The target, a DUF86 domain-containing protein from Pseudomonadota: MSKLNETKRAYDKIKRLLDDEIRKRTGDSRELARFQETLDIAFYLLGWSQFEYLVRNESKEIVEVGRNTNTIDQYAWKYLADGIKEYPVRKRLDLIFHTKPLIRKELDKDYTVRNEAAHNYKHLPADAKDVSAWLQKLEALVDDFES

The starting design, a 66-residue minibinder: DDDDDDDDDDDDERRSRLLDALLEVLDILKDLKKYYKEEVGSDDIVKVIKQIIKMIKKMIKYVKKR

A model of the two together, with the target as the first chain:
Amino acid sequence: MSKLNETKRAYDKIKRLLDDEIRKRTGDSRELARFQETLDIAFYLLGWSQFEYLVRNESKEIVEVGRNTNTIDQYAWKYLADGIKEYPVRKRLDLIFHTKPLIRKELDKDYTVRNEAAHNYKHLPADAKDVSAWLQKLEALVDDFES
Amino acid sequence: DDDDDDDDDDDDERRSRLLDALLEVLDILKDLKKYYKEEVGSDDIVKVIKQIIKMIKKMIKYVKKR
Repeated sequence: MSKLNETKRAYDKIKRLLDDEIRKRTGDSRELARFQETLDIAFYLLGWSQFEYLVRNESKEIVEVGRNTNTIDQYAWKYLADGIKEYPVRKRLDLIFHTKPLIRKELDKDYTVRNEAAHNYKHLPADAKDVSAWLQKLEALVDDFES
Repeated sequence: DDDDDDDDDDDDERRSRLLDALLEVLDILKDLKKYYKEEVGSDDIVKVIKQIIKMIKKMIKYVKKR
């Protein structure tokens, strides 16, 4: 079961509080803004890590189902199953989203943002700052894993 | 006679609501940490959650100082 909805719930509560405090100027606005930027990065990293765990599980499940088929394709799936433990996240995303190239392209961009955020805790790029909507997107993708 | 005004009570109420919300978030994060440690066994996810918990605890200290 995905825990991305709980992550989003926690993020939304803190974000609303910080927005209110900054708007009301009831504290050190520079410190609150710095905290808000750090919070966005931290929740982006958490959301991706949670998603990546579910991607690992889904990719393993896909190859397990494939290798148990009684068709010629079972040998290709067996080859994939032998190696899946070693696959980096991008190869697992290829496996899961090979029929959905626009989503696969978006997730590649998201992973690039995550990698930059992990190496440099300055701030998220402008088009990645809606962490709440992004967590919702990841949750929706994970819900499709169970269909 | 008394120079105390409603602004002091409003500040205390606002601070109390902020602390309550931060403690709720901390509880959510602690539950997430427990899940990923005990059910998933992911040290990587637990480390990220621990970082966020530290951030929330710093915010709680900031709010308590005013």

The site was mostly helical, with a hydrophobic stretch formed by the target's Ile14, Leu17, Phe35, Leu39, Ala42, Phe43 and Leu46. Around it lay polar residues such as Lys3, Glu6, Lys13, Glu21 and Gln50. The binder laid two helices across this surface, and each mutant was made from, and compared with, the best design so far. All structures and binding changes here were computed, not observed in an experiment.

## D44I/Y62W

The binder's Asp44 had no steady contact, while Tyr62 touched the target's Glu31 and Leu32 and hydrogen-bonded to the backbone of Asp28. The bottom line was improved predicted binding, and both mutations were kept.

Ile44 only grazed the target's Ser49, and Trp62 lay against Asp28 and Glu31 without the hydrogen bond. The broader ring or the removal of a negative charge may have helped.

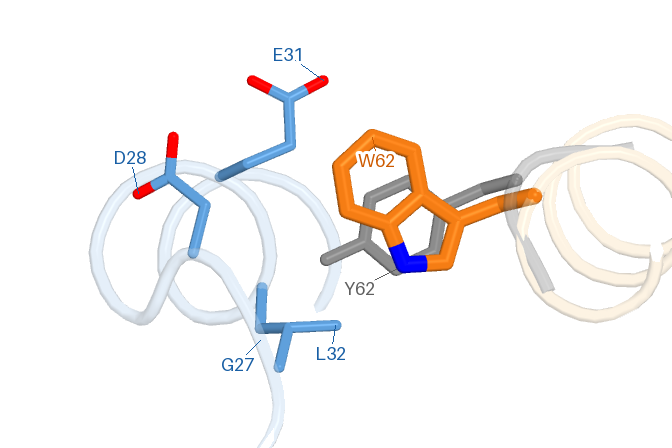
Y62W beside the target's Asp28, Glu31 and Leu32, with the old side chain gray, the new one orange and target residues blue. Throughout, dashed lines are the polar contacts of just the one model drawn; the text follows the consensus of the predictions, so the two can differ.

## I49M

The binder's Ile49 rested on the target's Leu46. The sequence containing I49M was predicted to bind more loosely and was dropped.

Methionine still reached Leu46, but the binder's Met55 lost the target's Ala42. A rigid, branched side chain may seat this helix better than a flexible one.

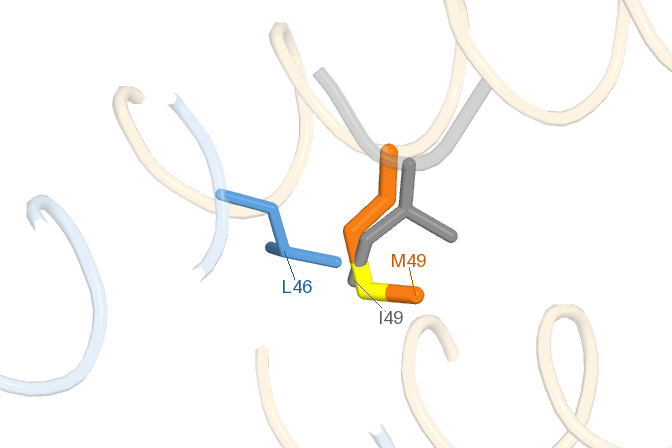
I49M beside the target's Leu46.

## E24R/M59L

The binder's Glu24 formed a salt bridge with the target's Lys13, and Met59 touched the target's Leu18 and Phe35. The predicted outcome was a large loss of affinity, so neither mutation stayed.

Leu59 kept both partners, whereas Arg24 found no steady one. Putting a positive charge next to a lysine was the likelier culprit, though it was not tested alone.

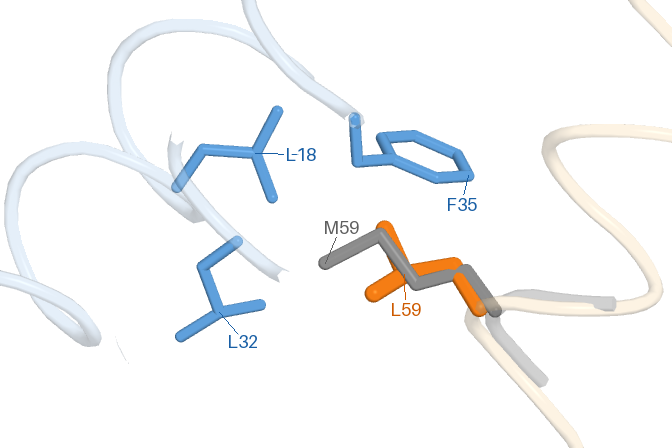
M59L with the target's Leu18, Leu32 and Phe35.

## L29V/V40I

The binder's Leu29 touched the target's Phe43, and Val40 touched Tyr53. On balance, modelled binding was about the same, and the best design so far stood.

Val29 gave up Phe43 and only brushed the target's Ala10, while Ile40 stayed on Tyr53. The binder's Met59 picked up the target's Ile14, so small gains and losses may have cancelled.

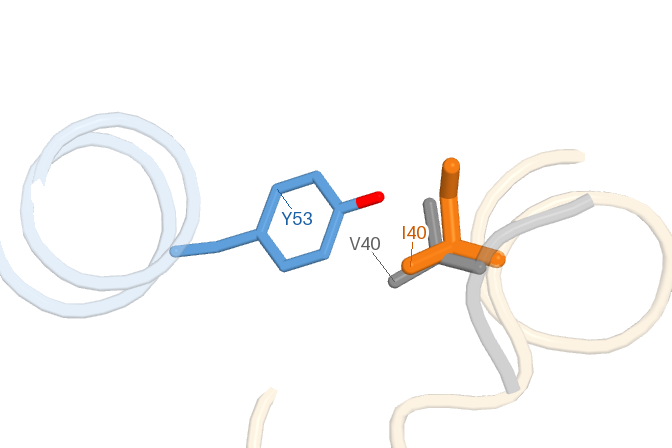
V40I beside the target's Tyr53.

## A21Y/Y36D

The binder's Ala21 sat against the target's Leu17. Tyr36 leaned on the target's Lys3 and Gln50, hydrogen-bonding to the latter. This mutant was predicted to bind far more loosely and was discarded.

Tyr21 found nothing beyond Leu17, and Asp36 was left with a faint contact to Gln50. Losing the ring and its hydrogen bond was probably costly, though bulk at 21 could have contributed.

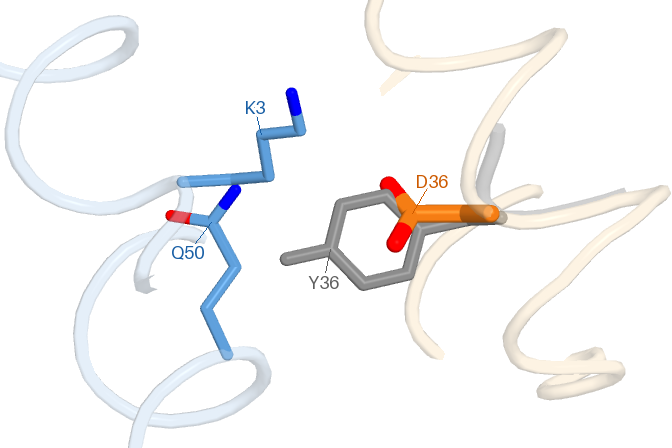
Y36D with the target's Lys3 and Gln50.

## A21P/I45Y

The binder's Ala21 again started on the target's Leu17, with Ile45 against Ser49 and Tyr53. The prediction was a steep fall in affinity, and the pair was rejected.

Tyr45 kept the same partners, but Pro21 hardly reached Leu17, and contacts changed along both binder helices. Proline lacks the backbone NH that a helix relies on, so it may have distorted the first helix.

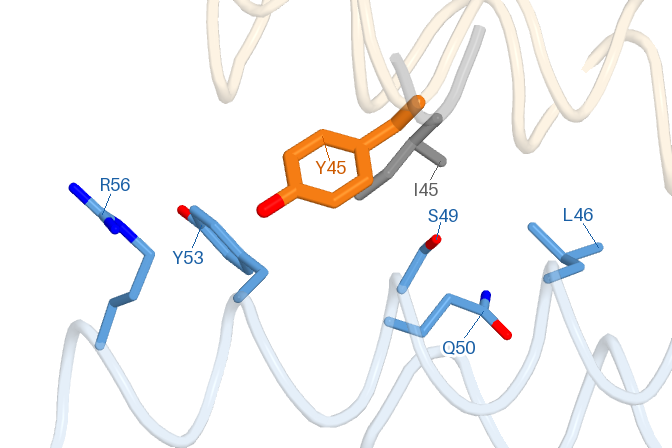
I45Y near the target's Ser49, Tyr53 and Arg56.

## V48I/I52Y

The binder's Val48 touched the target's Leu45 and Leu46, and Ile52 sat among Ala42, Phe43 and Leu46. The verdict was much poorer computed binding, and neither was kept.

Ile48 lost Leu45, while Tyr52 lost Phe43 but hydrogen-bonded to the backbone of Ala42. Enlarging two residues a helical turn apart probably crowded this patch.

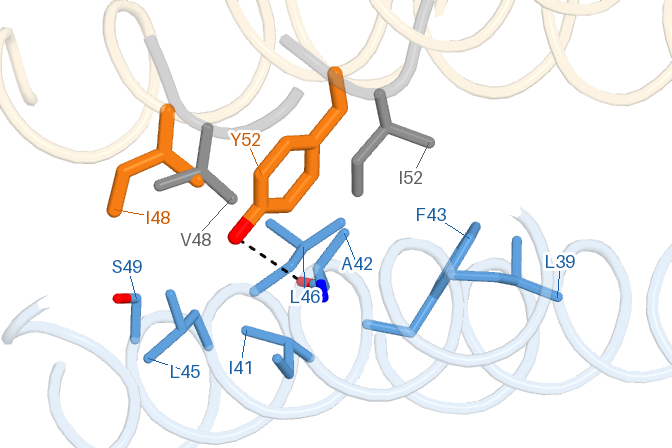
V48I and I52Y around the target's Ala42, Phe43, Leu45 and Leu46.

## Y36W

The binder's Tyr36 lay against the target's Lys3 and hydrogen-bonded to Gln50. With Y36W, the design was expected to bind less tightly, so tyrosine stayed.

Tryptophan preserved those interactions and added the target's Tyr53. The contacts did not explain the loss.

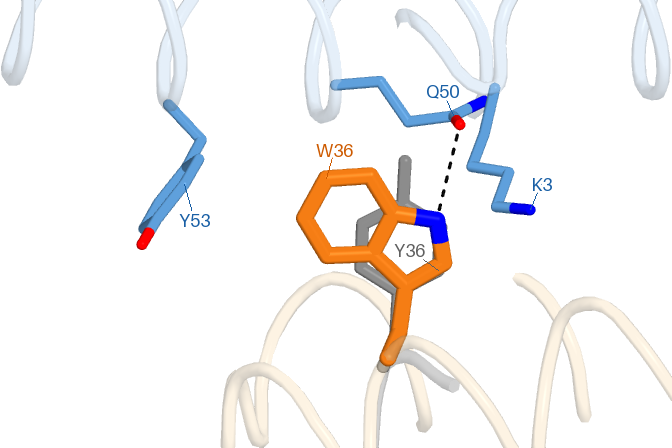
Y36W with the target's Lys3, Gln50 and Tyr53.

## I52N

The binder's Ile52 contacted the target's Ala42, Phe43 and Leu46. The predicted result was a gain of affinity, and I52N joined the best design so far.

Asn52 touched only Ala42, while the binder's Met55 gained the target's Phe43 and Leu22 gained Ile14. Some other contacts disappeared. A polar residue was a surprising fit for this greasy patch, but its smaller size may have let its neighbors settle differently.

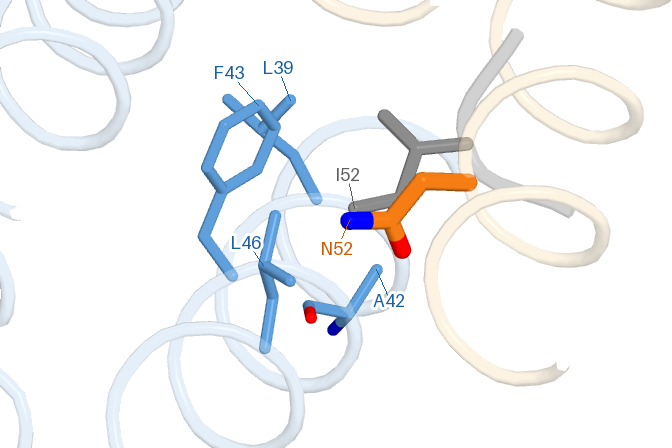
I52N among the target's Leu39, Ala42, Phe43 and Leu46.

## N52L/M55I

The binder's Asn52 touched the target's Ala42, and Met55 spanned Thr38, Leu39, Ala42 and Phe43. In sum, predicted binding was essentially unaffected, and the pair was not adopted.

Leu52 reached Ala42, Phe43 and Leu46, while the shorter Ile55 held only Thr38 and Leu39. One position seemed to cover what the other gave up.

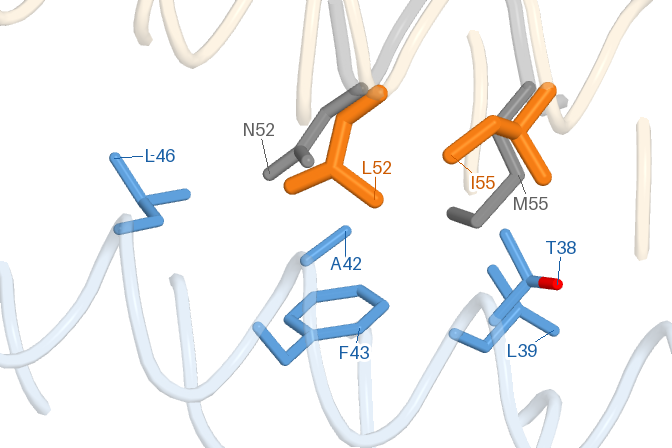
N52L and M55I with the target's Thr38, Leu39, Ala42, Phe43 and Leu46.

## Y36I/V48R

The binder's Tyr36 touched the target's Lys3 and hydrogen-bonded to Gln50 and the backbone of Ser2. Val48 rested on Leu45 and Leu46 of the target. This sequence was predicted to bind far more weakly and was set aside.

The complex could not be placed reliably, leaving no new contacts to interpret. Removing the tyrosine or forcing a charge against the leucines could each have been responsible.

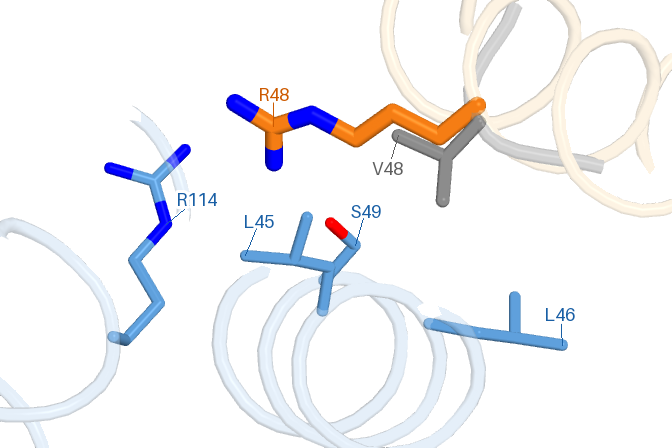
V48R laid onto the earlier design's pose, near the target's Leu45, Leu46, Ser49 and Arg114.

## L22F

The binder's Leu22 touched the target's Ile14. The computed outcome was no real change in affinity, and leucine remained.

Phenylalanine met the same Ile14, suggesting that there was room for a ring but little for it to gain.

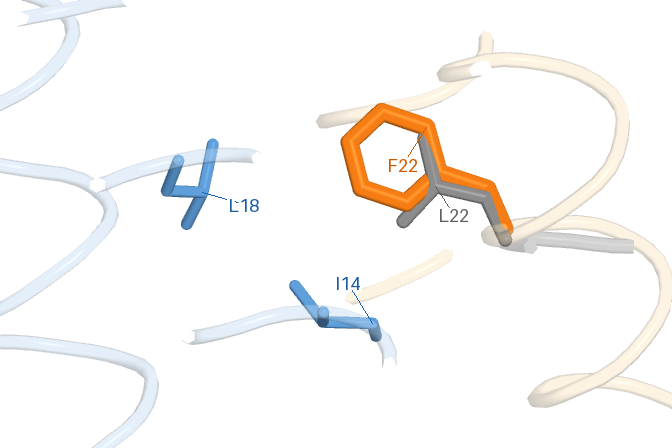
L22F beside the target's Ile14 and Leu18.

## L18M/E24A

The binder's Leu18 lay on the target's Leu17, and Glu24 made salt bridges with Arg9 and Lys13. The upshot was poorer predicted binding, so both mutations were dropped.

Met18 added the target's Ile14, Ala24 had no steady partner, and the binder shifted on the target. The salt bridges may have helped hold the first helix in position.

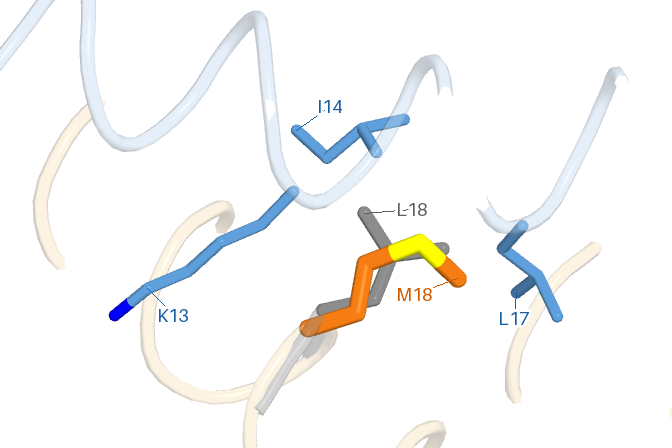
L18M with the target's Lys13, Ile14 and Leu17, the old binder laid onto the new pose.

## L18N/L32Q

The binder's Leu18 touched the target's Leu17, and Leu32 touched Lys3. The sequence containing L18N/L32Q was predicted to bind more tightly and became the best design so far.

Asn18 kept Leu17 and hydrogen-bonded to the target's Glu21. Gln32 hydrogen-bonded to the target's Glu6, Thr7 and Gln50 and to the backbone of Lys3. Amides both donate and accept hydrogen bonds, which probably suited these polar surroundings, though the credit could not be divided between them.

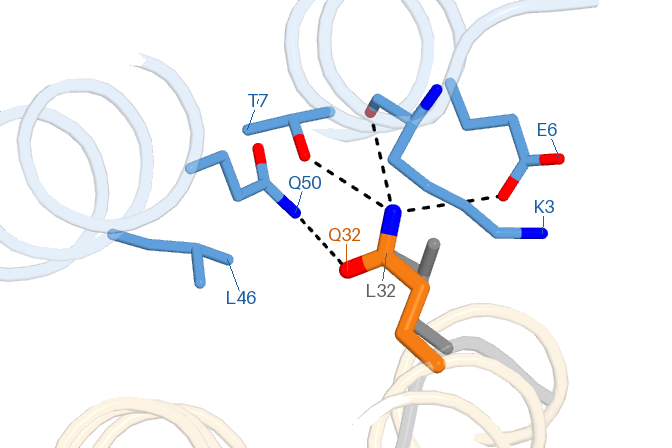
L32Q among the target's Lys3, Glu6, Thr7, Leu46 and Gln50.

## E24M/V40Y

The binder's Glu24 paired with the target's Lys13, and Val40 touched Tyr53. The prediction was a loss of affinity, and the mutant was discarded.

Met24 still lay along Lys13 but could not form a salt bridge, and Tyr40 found no partner beyond Tyr53. The missing charge was a plausible cause, in line with the other replacements at 24.

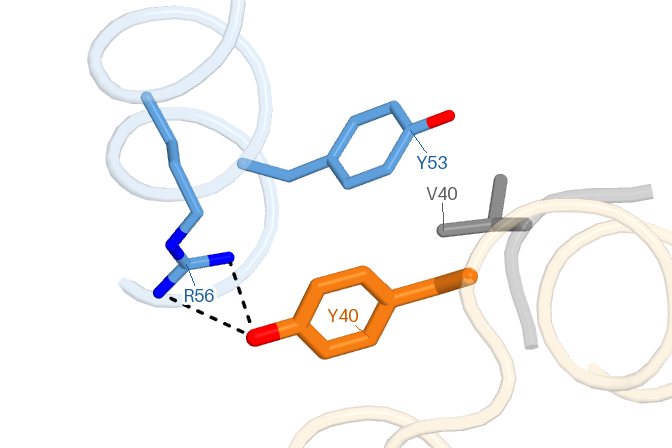
V40Y near the target's Tyr53 and Arg56.

## Q32E/Y36T

The binder's Gln32 hydrogen-bonded to the target's Lys3 backbone, Glu6, Thr7 and Gln50, while Tyr36 touched Lys3 and Gln50. The bottom line was weaker modelled binding, so neither was kept.

Glu32 held on to Thr7 and Gln50 but lost Glu6, and Thr36 had no steady contact. Repulsion between the glutamates and loss of the ring could both have mattered.

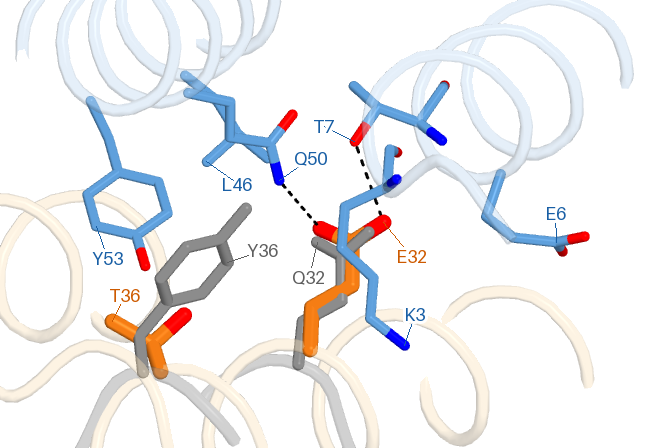
Q32E and Y36T with the target's Lys3, Glu6, Thr7, Gln50 and Tyr53.

## The final design

The best design overall carried L18N, L32Q, D44I, I52N and Y62W: DDDDDDDDDDDDERRSRNLDALLEVLDILKDQKKYYKEEVGSDIIVKVIKQNIKMIKKMIKWVKKR

It was predicted to bind far better than the starting design, with a confidently modelled interface. In this complex, the binder's Asn52 also hydrogen-bonded to the backbone of the target's Ala42, and Trp62 to Glu31.

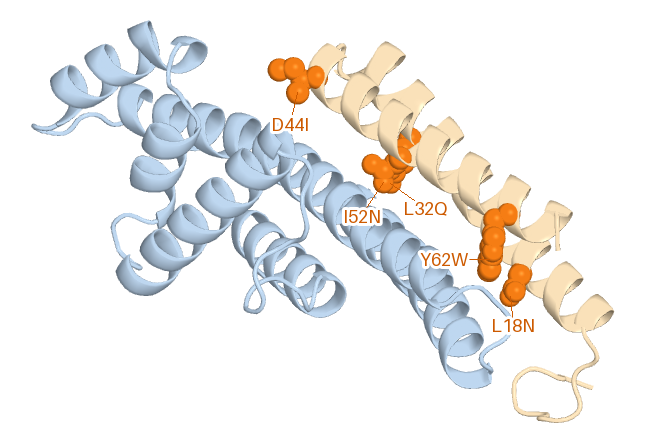
The whole final complex, with the target pale blue, the binder pale orange and side chains that differ from the start as orange spheres.

## What this target wants

The predictions favored a hydrophobic center of modestly sized side chains. The binder's Leu22 and Val25 covered the target's Ile14, Val48 and Ile49 met Leu46, and Met55 and Met59 reached across Phe35, Leu39 and Phe43. At binder position 52, a small asparagine outdid isoleucine.

Around that center, they favored matched polar partners: binder Glu24 for the target's Lys13, Asn18 for Glu21, and Gln32 for Glu6, Thr7 and Gln50. Aromatic binder residues sat toward the ends, with Tyr36 at the target's Lys3 and Gln50, and Trp62 near Glu31. Every mutant that replaced Glu24 or Tyr36 fared worse, although only Y36W was tested alone.

The predictions also argued against methionine at binder position 49. Less certainly, since these came in pairs, they disfavored proline or tyrosine at 21, arginine at 48, an acid at 32 and extra bulk at 48 and 52. Larger side chains and additional contacts were no guarantee of better predicted binding.